Interviewer: How does a small helical binder cover a site where greasy side chains lie beside exposed strand backbone and charged groups? That is the problem posed by this DUF4224 domain-containing protein from Pseudomonas.

The target sequence is: MEAEILSDDELADLTGYKHRAHQRKWLKDRNWVFIESRGGRPLVGRMFARMKLGMVSPTIADPNPPPTRPAWTPDYSRVN

The starting minibinder, of 72 residues, is: SPLEEAMMAASMISLIRWVLNNLSDDDMTDATVKNMERYVDMMERLAPGKAKEFRARIEERKARRAAKKAAQ

Modelled complex:
């Protein structure tokens, strides 16, 4: 049973940042739409995230596999 | 493409509807309401009729919160 909103850990994996202000900037720079809630937390819909990633990657266009190449953008956590 | 835009609009509608249905009155702070209004403004180009509907729902949540504050 998946949550409707991305978790803090999922946001960190997606954006490469643990801090909310940096996460919001990452999302805004890429024209992601989200709702900023109490404490500056970006509320990002899980279905929106999958659609957005699928619009720029083949993983969502493929009905079987989850995103195996999640970031076409900064991979700060993997290469640095 | 018209299909991608329709799916995008549906996804945006799904999120704002969920927030309006699930966020508590205490969580509907002035700042969060302002951010929801900005989110609906971004939706306007894709789904103007829905944007009007959600603005009305946001106003209802604002009024409910204001009534609770006045009663505390």
């Amino acid at each position: 049973m998946e949550a409707e909103i991305l978790s803090d850990d999922e946001l960190a994996d997606l954006t490469g940042y643990k801090h909310r202000a940096h996460q919001r900037k990452w999302l805004k720079d890429r024209n992601w739409v989200f709702i900023e809630s109490r404490g500056g937390r970006p509320l990002v819909g899980r279905m929106f995230a999958r659609m957005k990633l699928g619009m720029v990657s083949p993983t969502i266009a493929d009905p079987n596999p989850p995103p195996t190449r999640p970031a076409w953008t900064p991979d700060y956590s993997r290469v640095n | 493409s018209p299909l991608e835009e329709a799916m995008m609009a549906a996804s945006m509608i799904s999120l704002i509807r969920w927030v309006l249905n699930n966020l508590s009155d205490d969580d509907m702070t002035d700042a969060t309401v302002k951010n929801m209004e900005r989110y609906v403004d971004m939706m306007e180009r894709l789904a103007p009729g829905k944007a009007k509907e959600f603005r009305a729902r946001i106003e209802e949540r604002k009024a409910r919160r204001a009534a609770k504050k006045a009663a505390q």

Designer: The binder's first helix lies against target residues including Val33, Ile35 and Phe48, its second follows the target's Val33 to Arg38, and the loop between them reaches that arginine. All structures and outcomes here are computed, not measured.

Interviewer: Does a candidate with E4L and M36F bind more or less avidly than the start?

Designer: Less avidly, by prediction, so both are dropped. Binder Glu4 has no stable contact, and Met36 only grazes target Ile35. The candidate has no reliable pose, so neither edit can be singled out.

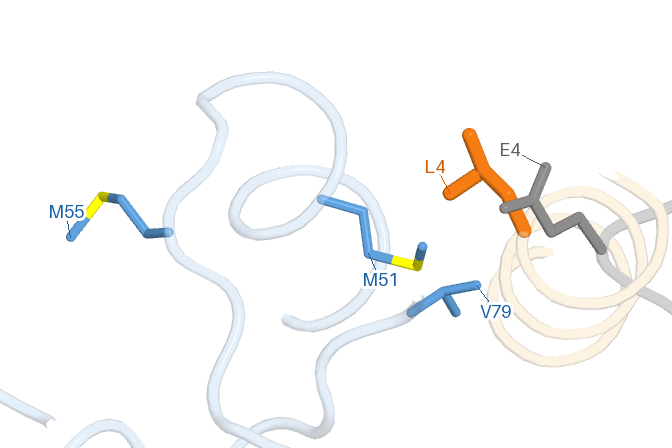
E4L near target Met51, Met55 and Val79, with the old side chain gray, the new one orange and target residues blue. Here and below, any dashes link polar atoms that lie close in one sampled model; a bond that most other predictions lack is treated as absent in the text.

Interviewer: Does L3A favour binding or disfavour it?

Designer: It greatly favours predicted binding, giving a new best design so far. Neither leucine nor alanine at this first-helix position steadily touches the target, so the contacts don't explain the gain.

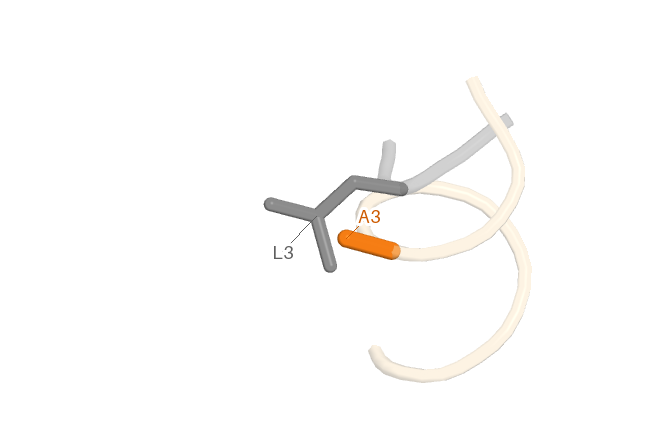
L3A, with no target residue close enough to draw.

Interviewer: Can I16L with M42F out-bind the best design so far?

Designer: No, it is predicted to fall far short. Binder residue 16 still just brushes target Ile35, and Phe42 rests on target Val33 as methionine does. The new shapes may fit poorly, but the contacts reveal no cause.

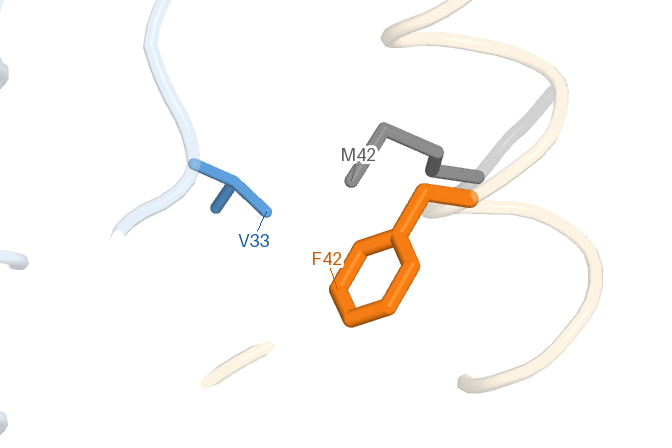
M42F beside target Val33.

Interviewer: Does L15M make binding more or less avid?

Designer: Far less avid, as modelled. Leu15, in the binder's first helix, nestles against target Ile35, Leu43 and Gly45, whereas methionine yields no dependable pose. Both are hydrophobic, which suggests that leucine's branched shape matters.

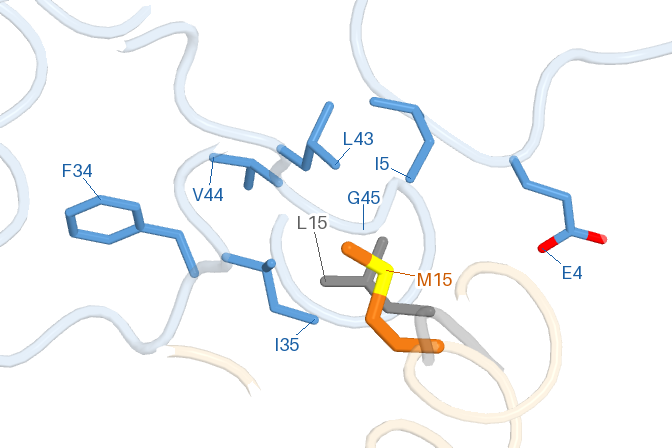
L15M among target residues including Ile35, Leu43 and Gly45.

Interviewer: Is A31K favourable or unfavourable?

Designer: Neither, the prediction suggests, so it is left out. Ala31, in the binder's second helix, has no steady partner. Lysine makes a salt bridge to target Glu36, and binder Leu15 picks up target Phe34, without evident benefit.

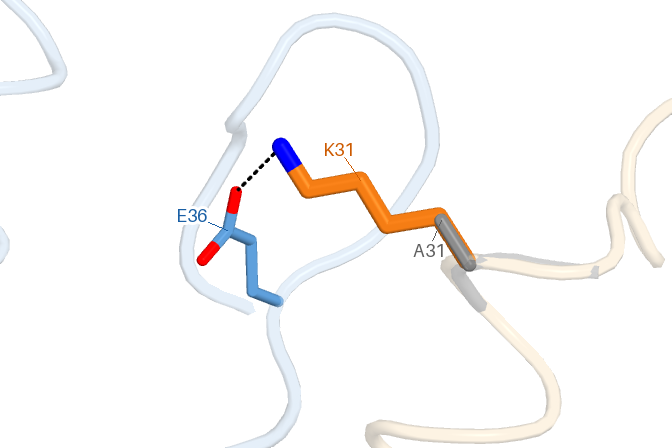
A31K beside target Glu36, with the old binder laid onto the new pose.

Interviewer: Can the L15K candidate beat the best design so far?

Designer: No, its predicted binding is far worse. Binder Leu15's packing against target Ile35, Leu43 and Gly45 gives way to an uncertain pose. Burying a charge in that greasy patch is probably costly.

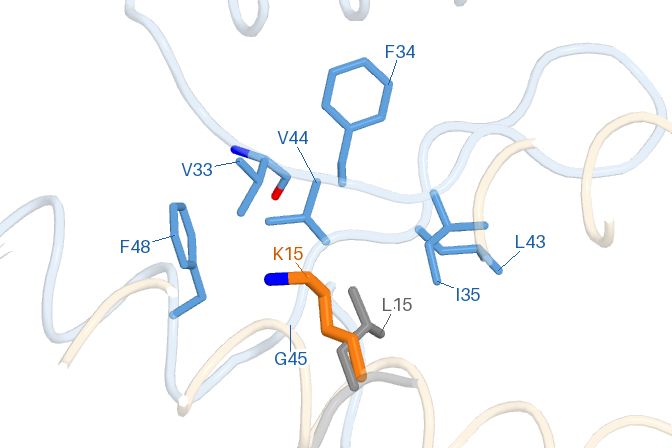
L15K laid onto the earlier pose, near target Val33, Ile35 and Leu43.

Interviewer: Does the F54L candidate bind more or less avidly?

Designer: More avidly, by prediction, and F54L is kept alongside L3A. Neither residue, in the binder's third helix, steadily contacts the target, yet the pose moves. Binder Trp18 gains a hydrogen bond to target Glu4, Asp27 a backbone bond to target Arg38, and Leu15 trades target Gly45 for Phe34. Binder Ser11 leaves target Met47, and Ser14 loses its bond to target Glu4. The effect may be indirect, through packing within the binder.

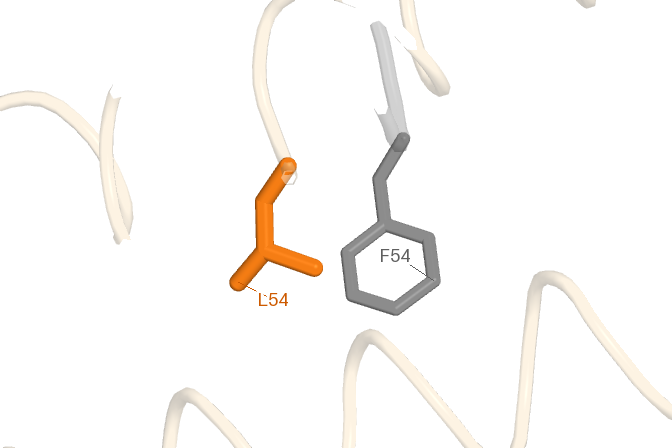
F54L, with no target residue near enough to show.

Interviewer: Do W18H and Y39E together favour binding or disfavour it?

Designer: They strongly disfavour it in the model. Binder His18 keeps tryptophan's packing on target Glu4 and Ile5 but loses the hydrogen bond to Glu4. Binder Tyr39, in the second helix, covers target Val33, Phe34 and Ile35 and bonds to Phe34's backbone; glutamate keeps only Val33. Either loss could contribute.

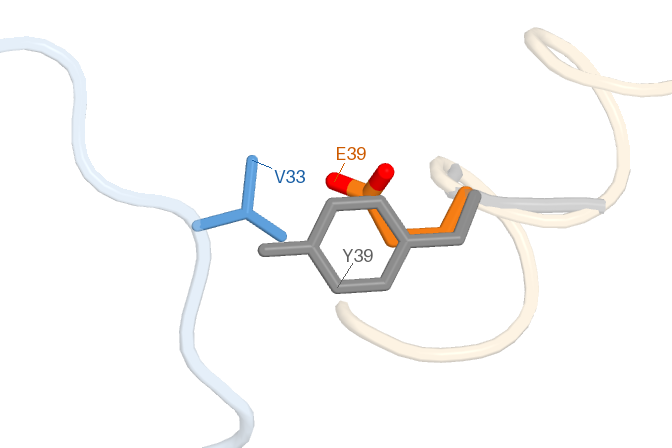
Y39E beside target Val33, with the old binder laid onto the new pose.

Interviewer: Can Y39E alone out-bind the best design so far?

Designer: No, it is computed to fall far short, even with binder Trp18 in place. Again only the contact with target Val33 survives at position 39. The pose shifts, and new first-helix contacts with target Met51, Trp72 and Arg78 don't compensate. A carboxylate seems a poor substitute for a ring on this hydrophobic stretch.

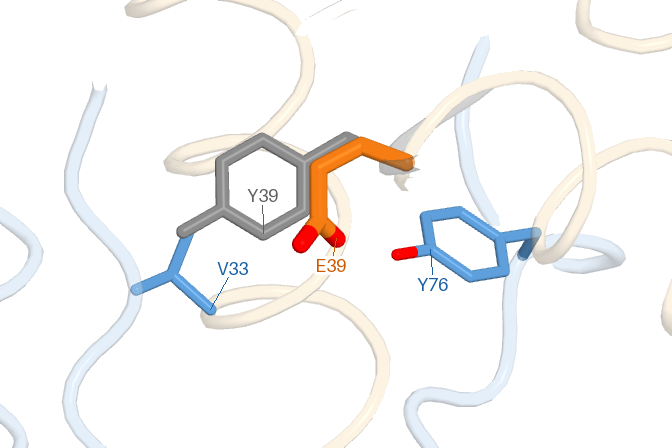
Y39E near target Val33 and Tyr76, with the old binder laid onto the new pose.

Interviewer: With D27K, is binding more or less avid?

Designer: About equally avid, as predicted, so aspartate stays. This binder loop position loses its salt bridge to target Arg38 but keeps the backbone hydrogen bond, while binder Asp26 and Thr29 gain contacts with that arginine. Those may offset the charge reversal.

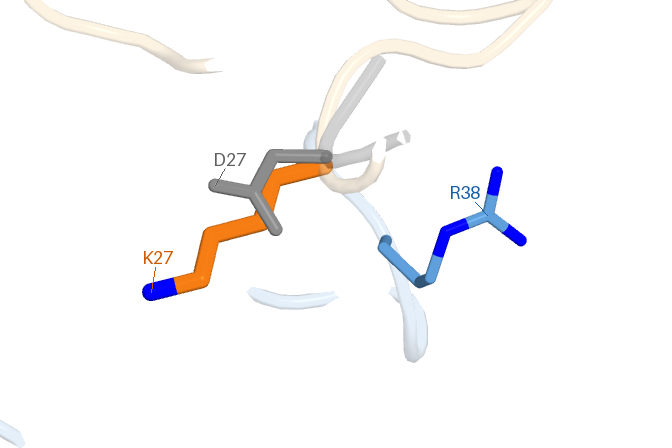
D27K beside target Arg38.

Interviewer: Do S11A and N35D help binding or hinder it?

Designer: They are predicted to help, and both are carried forward. Binder Ser11 touches target Phe48; alanine adds target Val33, plausibly suiting these nonpolar surroundings, and binder Met8 gains target Asn31. Binder Asp35 keeps asparagine's packing on target Ile35 and its bond to Glu36's backbone, though it brings a like charge near that glutamate. The credit can't be assigned to either edit alone.

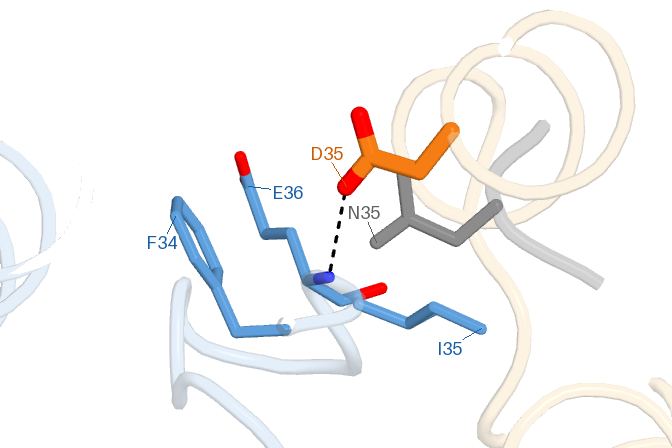
N35D beside target Phe34, Ile35 and Glu36.

Interviewer: Can L15F outdo the best design so far?

Designer: No, its modelled binding is much weaker. The ring keeps leucine's contacts with target Val33, Phe34, Ile35 and Leu43, adding Ile5, Val44 and Gly45. But the pose changes, and binder Met8 and Ala11 come off target Val33. The extra bulk probably displaces the helix.

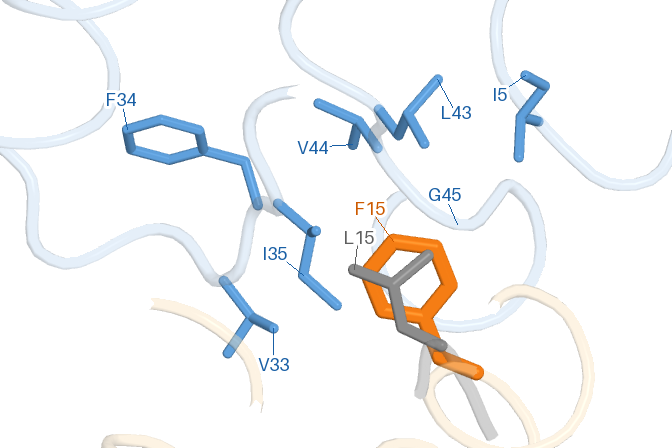
L15F among target residues including Ile5, Val33, Ile35 and Leu43.

Interviewer: Is the D35Y candidate more or less avid?

Designer: About equally avid in the prediction, so it isn't kept. Tyrosine gives up aspartate's backbone bond to target Glu36, removes the like charge, and spreads over target Phe34, Ile35, Glu36, Tyr76 and Val79 in a shifted pose. Gains and losses may cancel.

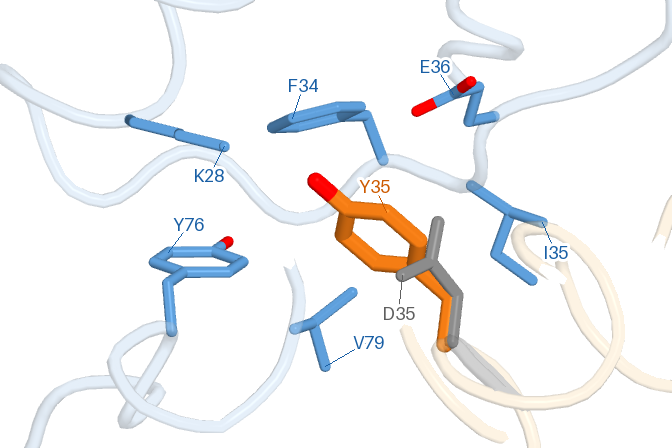
D35Y near target Phe34, Glu36 and Tyr76, with the old binder laid onto the new pose.

Interviewer: Does A31K favour or disfavour binding in the present design?

Designer: Neither, it seems from the model, and alanine stays. Binder Ala31 now touches target Glu36, and lysine adds a salt bridge. As before, that earns nothing clear, perhaps because water competes for both charges.

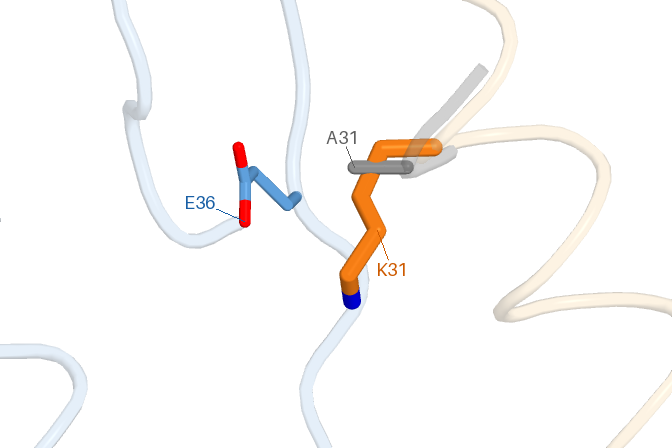
A31K beside target Glu36.

Interviewer: Can D26G out-bind the best design so far?

Designer: No, the prediction is a tie, and it is set aside. Aspartate and glycine alike only skim target Arg38 from the binder's loop, so little contact is at stake.

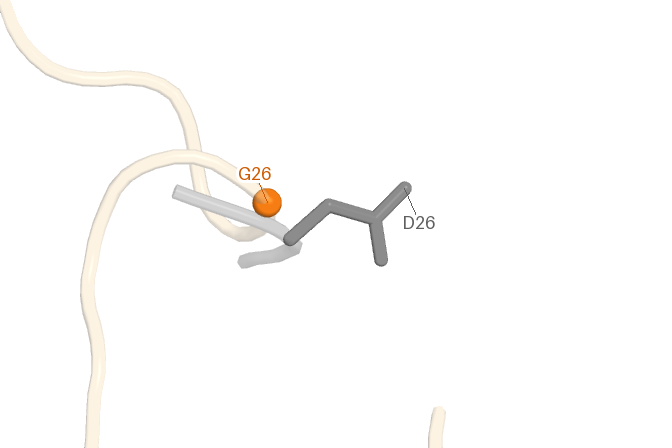
D26G, with no target residue within drawing distance.

Interviewer: Does the Y39F candidate hold on more or less avidly?

Designer: Less avidly, as computed. The ring still covers target Val33, Phe34 and Ile35, but without the hydroxyl the bond to Phe34's backbone disappears, and the pose shifts. That suggests tyrosine's polar tip helps position the binder.

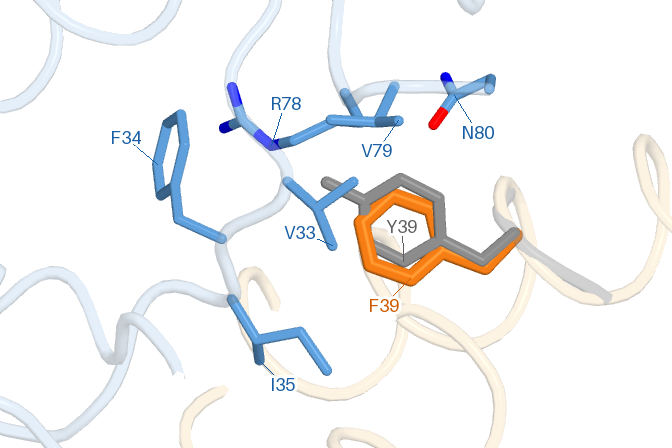
Y39F near target Val33, Phe34 and Ile35, with the old binder laid onto the new pose.

Interviewer: Is L23F with Y39I favourable or unfavourable?

Designer: Unfavourable, by prediction. In the binder's loop, Phe23 settles against target Ser37 and Leu43, which leucine hardly reaches. Binder Ile39 keeps target Val33 and Ile35 but loses both packing and hydrogen bonding with Phe34, and the pose moves. That loss fits the other results at 39, though this pair doesn't isolate it.

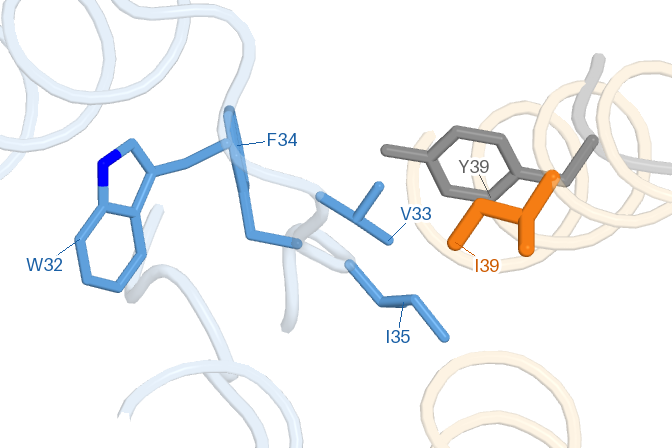
Y39I beside target Trp32, Val33, Phe34 and Ile35.

Interviewer: Can A11Y surpass the best design so far?

Designer: No, it is expected to bind less well. Tyrosine keeps alanine's contacts with target Val33 and Phe48, reaches Gly45, and bonds to the backbones of Val33 and Gly45. However, binder Leu15 loses target Leu43, and binder Met8 loses target Asn31. The large ring may disturb its neighbours' fit.

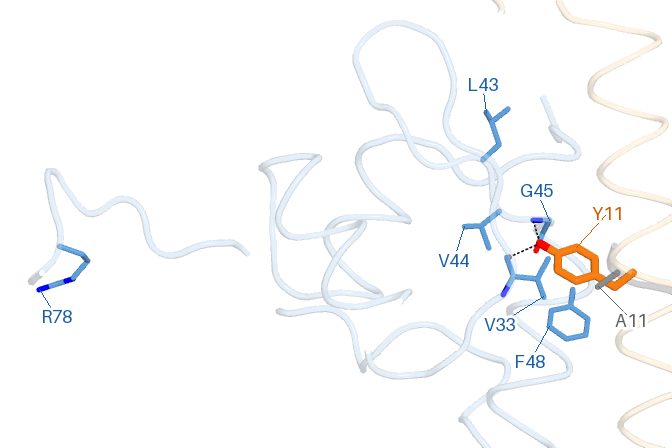
A11Y among target residues including Val33, Gly45 and Phe48.

Interviewer: Which design comes out best overall?

Designer: The one carrying L3A, S11A, N35D and F54L. It is predicted to bind far better than the start, with a confidently modelled interface.

Its sequence is: SPAEEAMMAAAMISLIRWVLNNLSDDDMTDATVKDMERYVDMMERLAPGKAKELRARIEERKARRAAKKAAQ

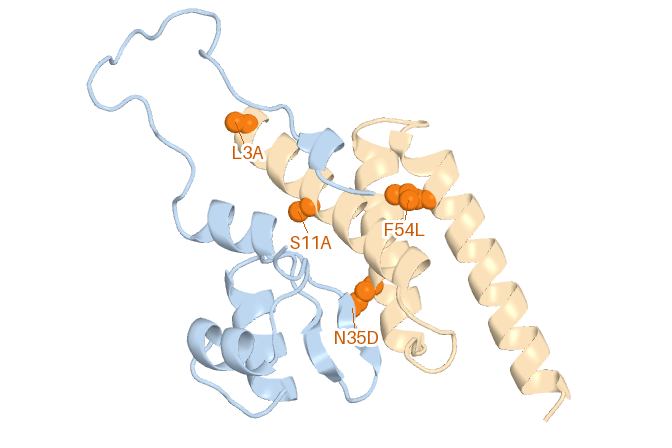
The final complex, with the target pale blue, the binder pale orange and side chains that differ from the start as orange spheres.

Interviewer: What does this target want from a binder?

Designer: The predictions favour a closely fitted hydrophobic face with hydrogen bonds to the target's backbone. At binder position 15 they prefer leucine to methionine, lysine or phenylalanine. At 39 they prefer tyrosine, with its ring over target Val33 to Ile35 and its hydroxyl bonded to Phe34. A small residue seems to suit position 11, facing target Val33 and Phe48.

Around these, binder Met7, Met8, Met12 and Val19 supply packing, Trp18 meets target Glu4 and Ile5, Thr32 and Asp35 bond to target Glu36's backbone, and Asp27 pairs with target Arg38. Binder positions 26, 27, 31 and 35 tolerate the substitutions tried, and an extra salt bridge brings no clear predicted gain.

The predictions argue against charge at binder positions 15 and 39, and against bulky rings at 11 and 15, even when these add contacts. They also favour binder Ala3 and Leu54, so residues with no steady target contact deserve attention too.